Designing a minibinder against a Bacillales amidase

The target was an N-acetylmuramoyl-L-alanine amidase from Bacillales, or possibly one domain of it, an enzyme of the kind that cuts bacterial cell wall. The site consisted mostly of loops, bordered by helices and strands.

Target sequence: MKGTVNEDRNSEKVIILDPGHGGNDPGSIGSNGTREKDITLKTAKNIQKKLEEKGMTVILTREDDTFVSLKDRIAIAQNKSADLFLSIHYDGFTTSDVNGVTTYYNKGLREWTIAKMIHGHLFKHIQAKNRGVKSGDYYVLRENQKTSILLELGYITNPKDEERMNSQQFQADVASGVVSGVIEYF

Starting binder, 67 residues: MSLKEELLNIFINNFGIDPEEAKKLLKKYYKKIKKKFGDKPKDIEKLSAYVRQLLKSKGYGEYYNIQ

Computed backbone of the complex, before any changes:
Amino acid sequence: MKGTVNEDRNSEKVIILDPGHGGNDPGSIGSNGTREKDITLKTAKNIQKKLEEKGMTVILTREDDTFVSLKDRIAIAQNKSADLFLSIHYDGFTTSDVNGVTTYYNKGLREWTIAKMIHGHLFKHIQAKNRGVKSGDYYVLRENQKTSILLELGYITNPKDEERMNSQQFQADVASGVVSGVIEYF
Amino acid sequence: MSLKEELLNIFINNFGIDPEEAKKLLKKYYKKIKKKFGDKPKDIEKLSAYVRQLLKSKGYGEYYNIQ
């Protein structure tokens, strides 16, 4: 396989993937035992593979079941001069009926624009309740000096969302949607 | 690590709560959590999950933007 002009341009982009939680922080836990930390890592690795197939440089805040503080997660984006910091989460709620996928940004036209592109491409691939693009004050968005987006890819506390997030098809569809949005934006 | 140290670590580092607010939560919930986990908790994953659910059940998930 030989490089294309797009692959050469893509290699100039540094994408930080941030699988939420890890180590002693399991995140939320679904009624069937799914731990958010495990599924966020799986999601991040699937996205990483597809981004790297497009020639982008990808760095994960963790590559295994280790704890990384919120402060250290954003420090990685700063130290690596990230073009995009993409945090990967699965939501949780106190009742089991809430479901669907939300994309968060903190503020500003740039972050809103890439959030809309990623979210739009996600919904070309996944079948889930569309909760839209929302502004949020999560630490890794609010305190991050680099362009940052956070994905809540379903409610782990909802049994149907929990089943869906564990499927290989959903994980492949998420990765395809995210990568398509990222590539279109850059 | 003591329960107090583990809880402050969870509040500040896992949940991103300001240290002064974390101290208030510790004071408010310490006895309840100690009854369940003791002074020297061994299973930090279970402690973290319990505390996350406890705070969310009290409305703090949205108040503190807990991820």
């Amino acid at each position: 396989m030989k490089g294309t002009v797009n692959e050469d341009r893509n290699s100039e982009k540094v994408i930080i993937l941030d699988p939420g939680h890890g180590g002693n922080d399991p995140g939320s836990i679904g009624s069937n035992g799914t731990r958010e930390k495990d599924i966020t890592l799986k999601t991040a690795k699937n996205i990483q593979k597809k981004l790297e197939e497009k020639g982008m440089t990808v760095i994960l805040t963790r590559e295994d079941d280790t704890f990384v503080s919120l402060k250290d997660r954003i420090a990685i984006a700063q130290n690596k001069s990230a073009d995009l910091f993409l945090s990967i989460h699965y939501d949780g709620f106190t009742t089991s009926d809430v479901n669907g996928v939300t994309t968060y940004y903190n503020k500003g036209l740039r972050e809103w624009t890439i959030a809309k592109m990623i979210h739009g491409h996600l919904f070309k691939h996944i079948q889930a309740k569309n909760r839209g693009v929302k502004s949020g004050d999560y630490y890794v968005l609010r305190e991050n000096q680099k362009t940052s987006i956070l994905l809540e890819l379903g409610y782990i506390t909802n049994p149907k969302d929990e089943e869906r997030m564990n499927s290989q098809q959903f994980q492949a569809d998420v990765a395809s949607g995210v990568v398509s949005g990222v590539i279109e934006y850059f | 690590m003591s329960l107090k140290e583990e809880l402050l670590n969870i509040f500040i580092n896992n949940f991103g709560i300001d240290p002064e607010e974390a101290k208030k939560l510790l004071k408010k919930y310490y006895k309840k959590i100690k009854k369940k986990f003791g002074d020297k908790p061994k299973d930090i994953e279970k402690l973290s999950a319990y505390v996350r659910q406890l705070l969310k059940s009290k409305g703090y998930g949205e108040y503190y933007n807990i991820q």

All structures and outcomes here were computed, so they represent a model's expectations of binding and not measurements.

At the start, the binder's first helix lay against target D25 and F67. Its third helix ran along the target loop from H21 to I29, and its tail reached target H89 and Y138. Every swap was made in the binder and compared with the running best, initially this starting design.

The first step was N14Y+E45P+K56N+I66V. N14 had packed on target D25 and F67, E45 had formed salt bridges with target R35 and K37, and K56 and I66 had only grazed the surface. The combination came out behind in the prediction. Y14 added contact with target N24, but proline erased the salt bridges and may have strained the helix.

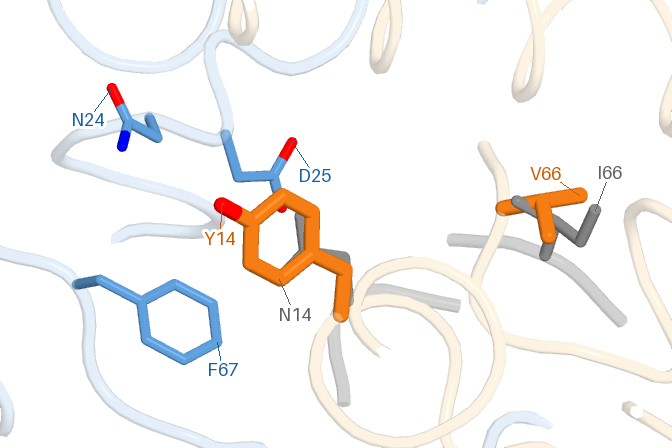
N14Y and I66V with target N24, D25 and F67, with old side chains in gray, new ones in orange and target residues in blue. In every panel, a dashed line is a polar contact in that particular model; only those that persist from model to model count as bonds in the text.

Next came N14L+R52E+N65Q+Q67L. Alongside N14's packing, R52 had paired with target D25 and hydrogen-bonded to H21, N65 had rested on target D137 and Y138, and Q67 had hydrogen-bonded to target H89. The result was a large predicted loss, with no reliable placement of the binder. Reversing the charge facing D25 was one plausible cause.

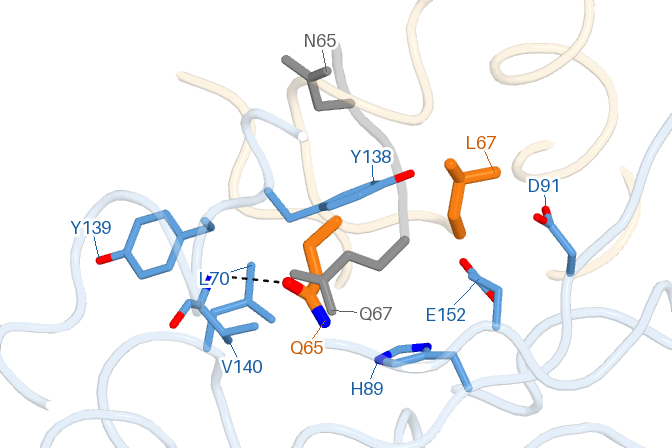
Q67L and N65Q with target L70, H89, Y138, V140 and E152.

Step three, N14L+F15W+S48D+N65M, changed N14 and N65 again, plus F15 and S48, which had brushed target L70 and the N24 to P26 stretch respectively. It was computed to be strongly unfavorable. The model could not settle on a pose, leaving no contacts to explain why.

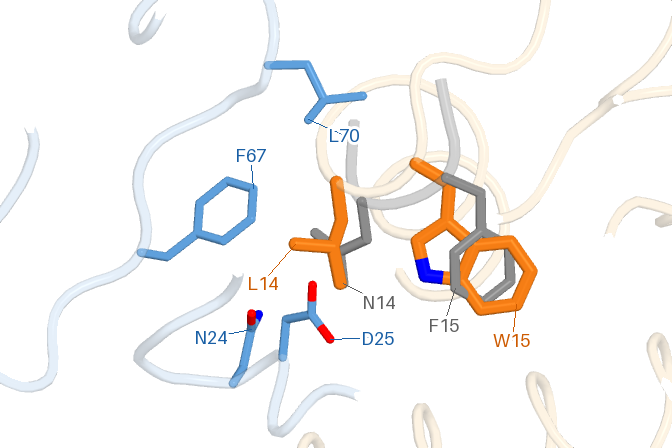
N14L and F15W, laid onto the earlier pose, with target N24, D25, F67 and L70.

E45F+R52Y+K56L+S57Y replaced both salt-bridging residues, along with K56 and S57, which had skimmed target T94. This came out behind in the prediction. The binder shifted, and although Y57 packed on target F93 and T94, the first helix let go of target F67. Extra aromatic packing apparently did not make up for the lost contacts.

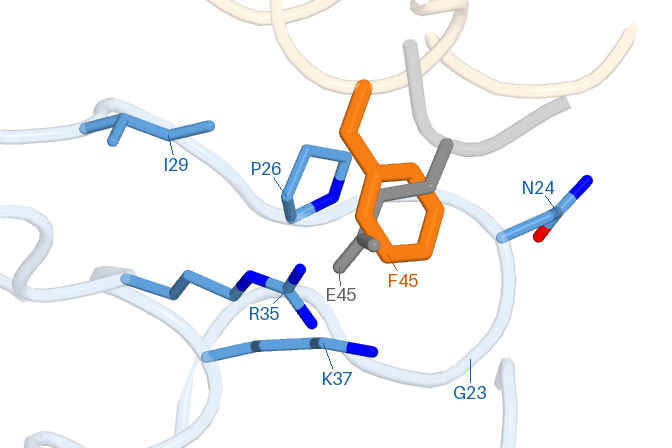
E45F with target N24, P26, R35 and K37.

Step five was R52D alone, at the arginine that had engaged target H21, D25 and G27. A predicted loss followed. D52 hydrogen-bonded to target S28, but gave up the salt bridge and sat near the like charge of target E36. This acidic patch seemed to suit a long, positive side chain.

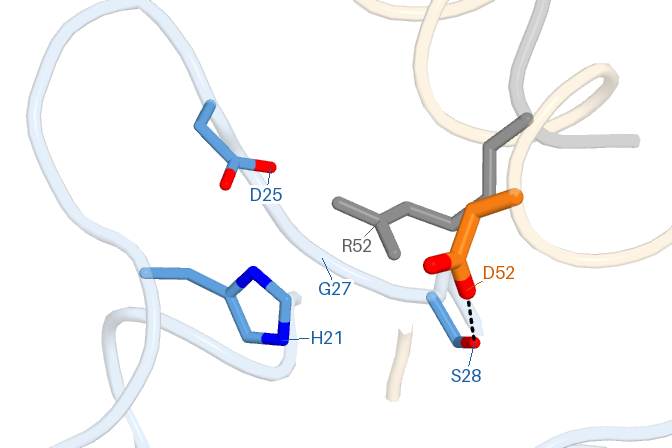
R52D with target H21, D25, G27 and S28.

Q67I changed the tail's end, where glutamine had hydrogen-bonded to target H89 and packed on Y138 and V140. The prediction was essentially unchanged, and the swap was not kept. I67 packed on target H89 and Y138, suggesting that nonpolar contact could stand in for the hydrogen bond.

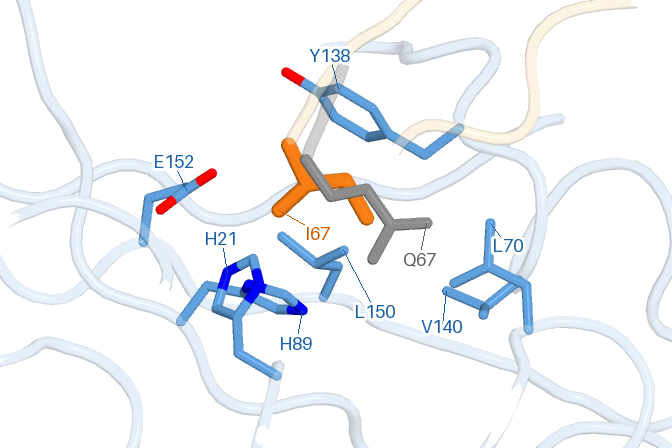
Q67I with target H89, Y138, V140 and L150.

In step seven, I44L altered a residue that had leaned on target N24. It came out level in the prediction and was set aside. Leucine, similar in size and character, made the same contact.

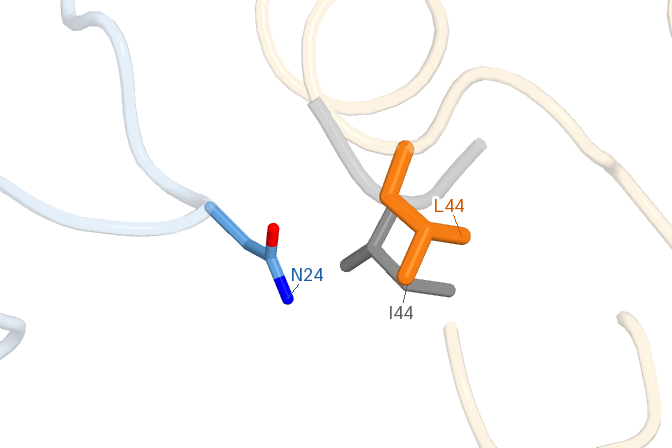
I44L with target N24.

I66V shortened a tail residue that had only just reached target Y138. The swap was computed to be unfavorable. V66 had no lasting contact, and binder I44 lost touch with target N24. Such slim contacts did not explain the result, though this swap may also have contributed in the first step.

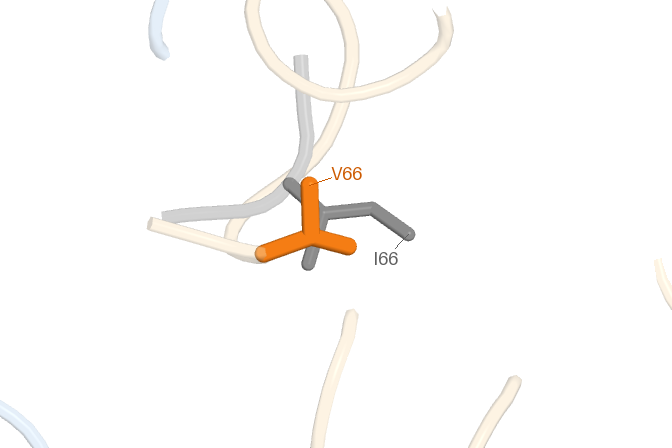
I66V, with no target residue close enough to be drawn.

Step nine tested N65M, where asparagine had packed on target D137 and Y138. It brought a predicted loss. M65 lay on target G136 and Y138 instead, while binder N13 left target F67 and binder R52 lost its hydrogen bond to target H21. The compact asparagine perhaps seated the tail better.

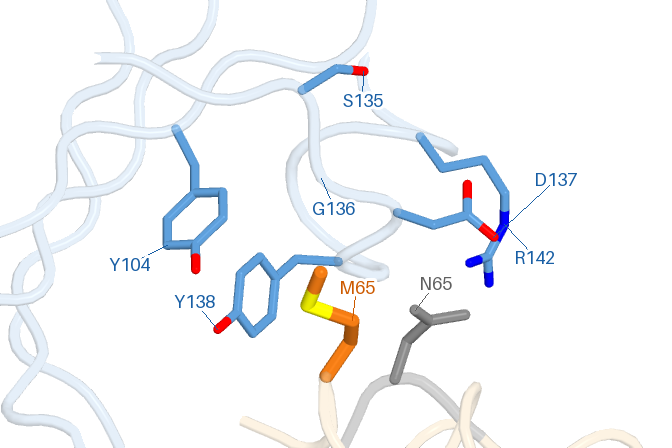
N65M with target G136, D137 and Y138.

Then came N14H+K32E+S57K+Q67I. N14 had touched target D25 and F67, K32 had made no stable contact, S57 had grazed target T94, and Q67 had bonded to target H89. This was a large predicted gain and became the running best. H14 kept its predecessor's packing and added a hydrogen bond to target N24. K57 packed on target T94, and binder K56 now bonded to the backbone of target G92, although R52's bond to target H21 disappeared. E32 remained off the interface. Since Q67I alone had been neutral, the other swaps probably mattered, but none could be credited individually.

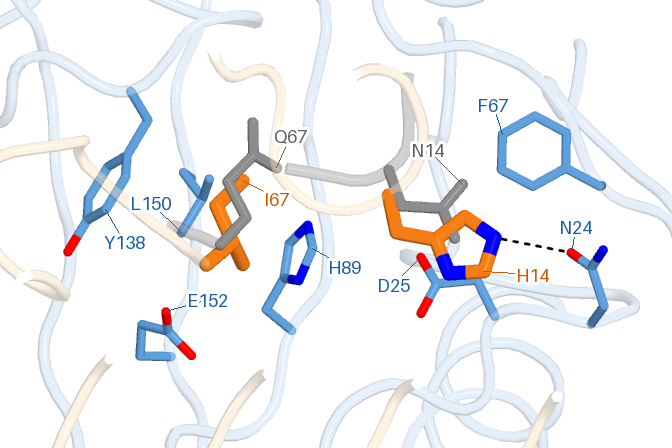
Q67I and N14H with target N24, D25, F67, H89 and Y138.

Step eleven applied I67L to that design, whose isoleucine had packed on target H89 and Y138. Leucine came out ahead in the prediction and was carried forward as the new running best. It kept both contacts and reached target L150, while binder N65 gained a hydrogen bond to the backbone of target D137. Branching farther from the backbone likely let leucine fit this pocket more fully.

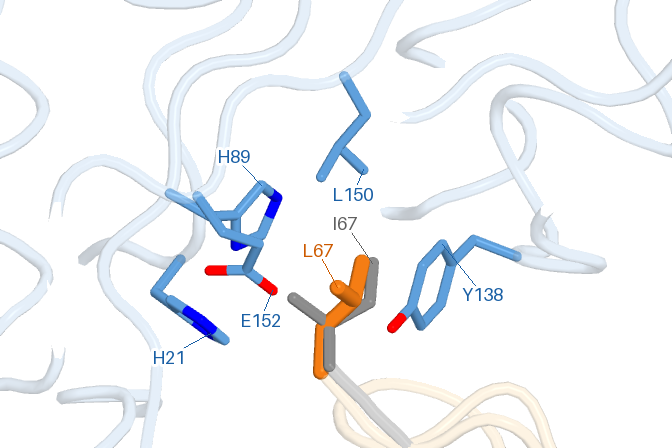
I67L with target H89, Y138 and L150.

I44F+A49V+Q53M+K56Q followed. I44 and A49 had packed on target N24 and I29, while Q53 and K56 had bonded to the backbone of target F93 and G92. The set was computed to be strongly unfavorable. V49 and Q56 preserved those roles, but F44 lost its contact and M53 could only pack. Losing that backbone hydrogen bond may have been part of the cost.

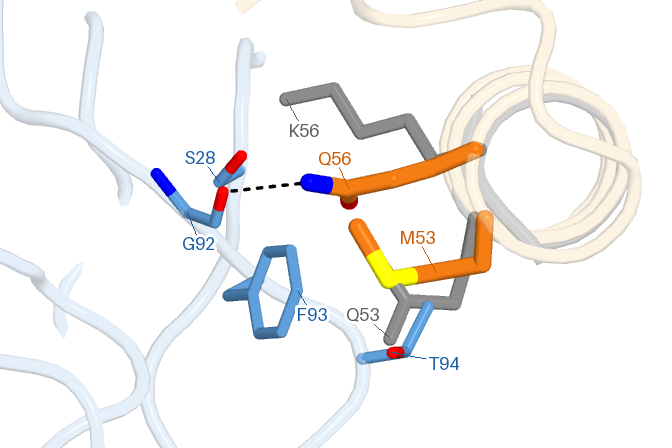
K56Q and Q53M with target G92, F93 and T94.

Step thirteen was F15L+I44A+N65E+L67I. F15 had brushed target L70, I44 had rested on target N24, N65 had bonded to target D137, and L67 had reached target L150. It fell far behind in the prediction. All those interactions weakened or vanished, and E65 put an acid beside D137. Undoing the leucine swap probably accounted for some of the drop.

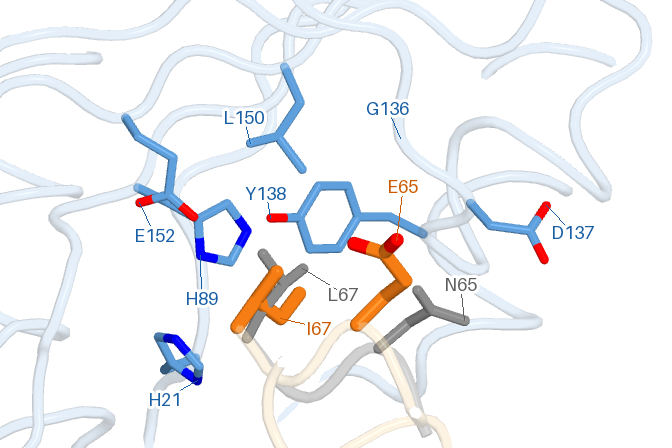
L67I and N65E with target H89, D137, Y138 and L150.

F15H+E45W+K56E+L67I changed F15 and L67 again, together with E45, the partner of target R35 and K37, and K56, bonded to target G92. The predicted loss was large, and no dependable pose emerged. Neither tryptophan at 45 nor glutamate at 56 could supply the original polar interactions, which may have contributed.

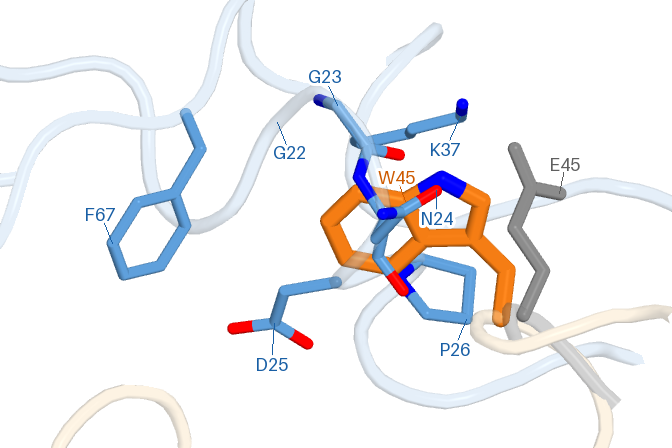
E45W, laid onto the earlier pose, with target N24, P26 and K37.

Step fifteen, G16I+I44Q+E45M+K56H, took in G16, a loop residue just touching target L70, as well as I44 on target N24 and the polar contacts of E45 and K56. It was computed to be highly unfavorable. With the binder's placement uncertain, the cause stayed open, though the acid at 45 was again missing.

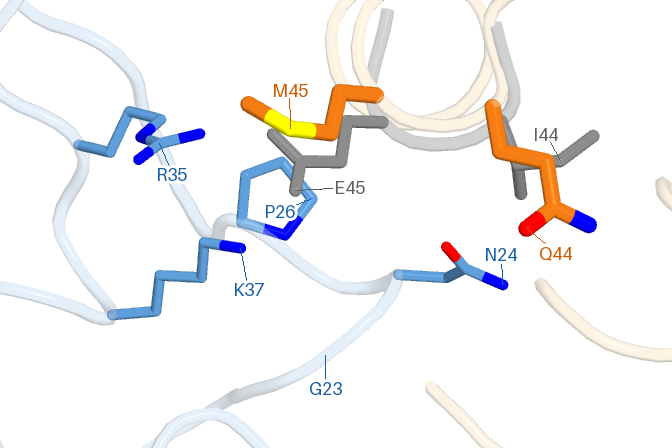
E45M and I44Q, laid onto the earlier pose, with target N24, P26, R35 and K37.

I44H+Q53N+N65Y+L67Y replaced the residue on target N24, the backbone partners of target F93 and D137, and the leucine against target L150. It came out far behind in the prediction. Y67 made extensive contacts, including a hydrogen bond to target E152, but H44 lost its hold, and neither the shorter N53 nor Y65 kept its backbone bond. Those losses may have outweighed the added contacts.

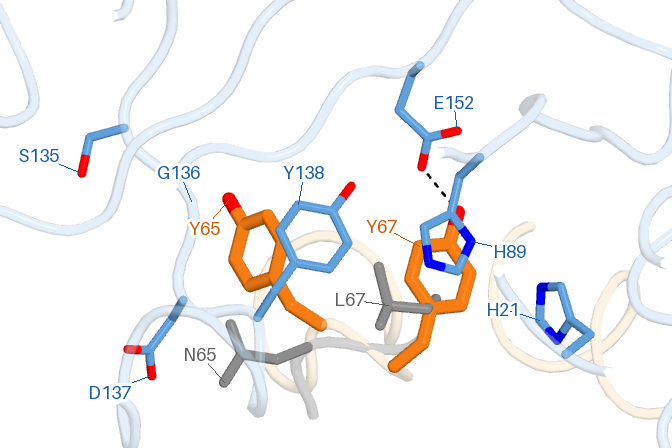
L67Y and N65Y, with the old binder laid onto the new pose, beside target H21, H89, D137, Y138 and E152.

The best design overall was the one from step eleven, N14H+K32E+S57K+Q67L relative to the start. It represented a large predicted gain, with a confidently modelled interface.

Final binder: MSLKEELLNIFINHFGIDPEEAKKLLKKYYKEIKKKFGDKPKDIEKLSAYVRQLLKKKGYGEYYNIL

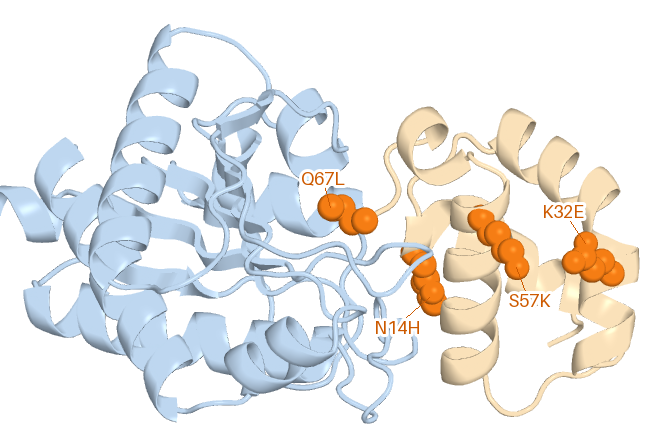
The whole final complex, with the target in pale blue, the binder in pale orange and side chains that differ from the start as orange spheres.

For this target, the predictions favored a binder with arginine at 52 facing target D25 and glutamate at 45 facing target R35 and K37, although 45 was never changed alone. They favored leucine at 67 against target H89, Y138 and L150, preceded by asparagine at 65 and isoleucine at 66. Position 44 accepted isoleucine or leucine on target N24. With less direct support, they favored histidine at 14 on target N24, D25 and F67, and long polar side chains at 53, 56 and 57 along target G92 to T94. What they argued against was an acid at 52, methionine at 65, valine at 66, and combinations that traded salt bridges or backbone hydrogen bonds for bulk.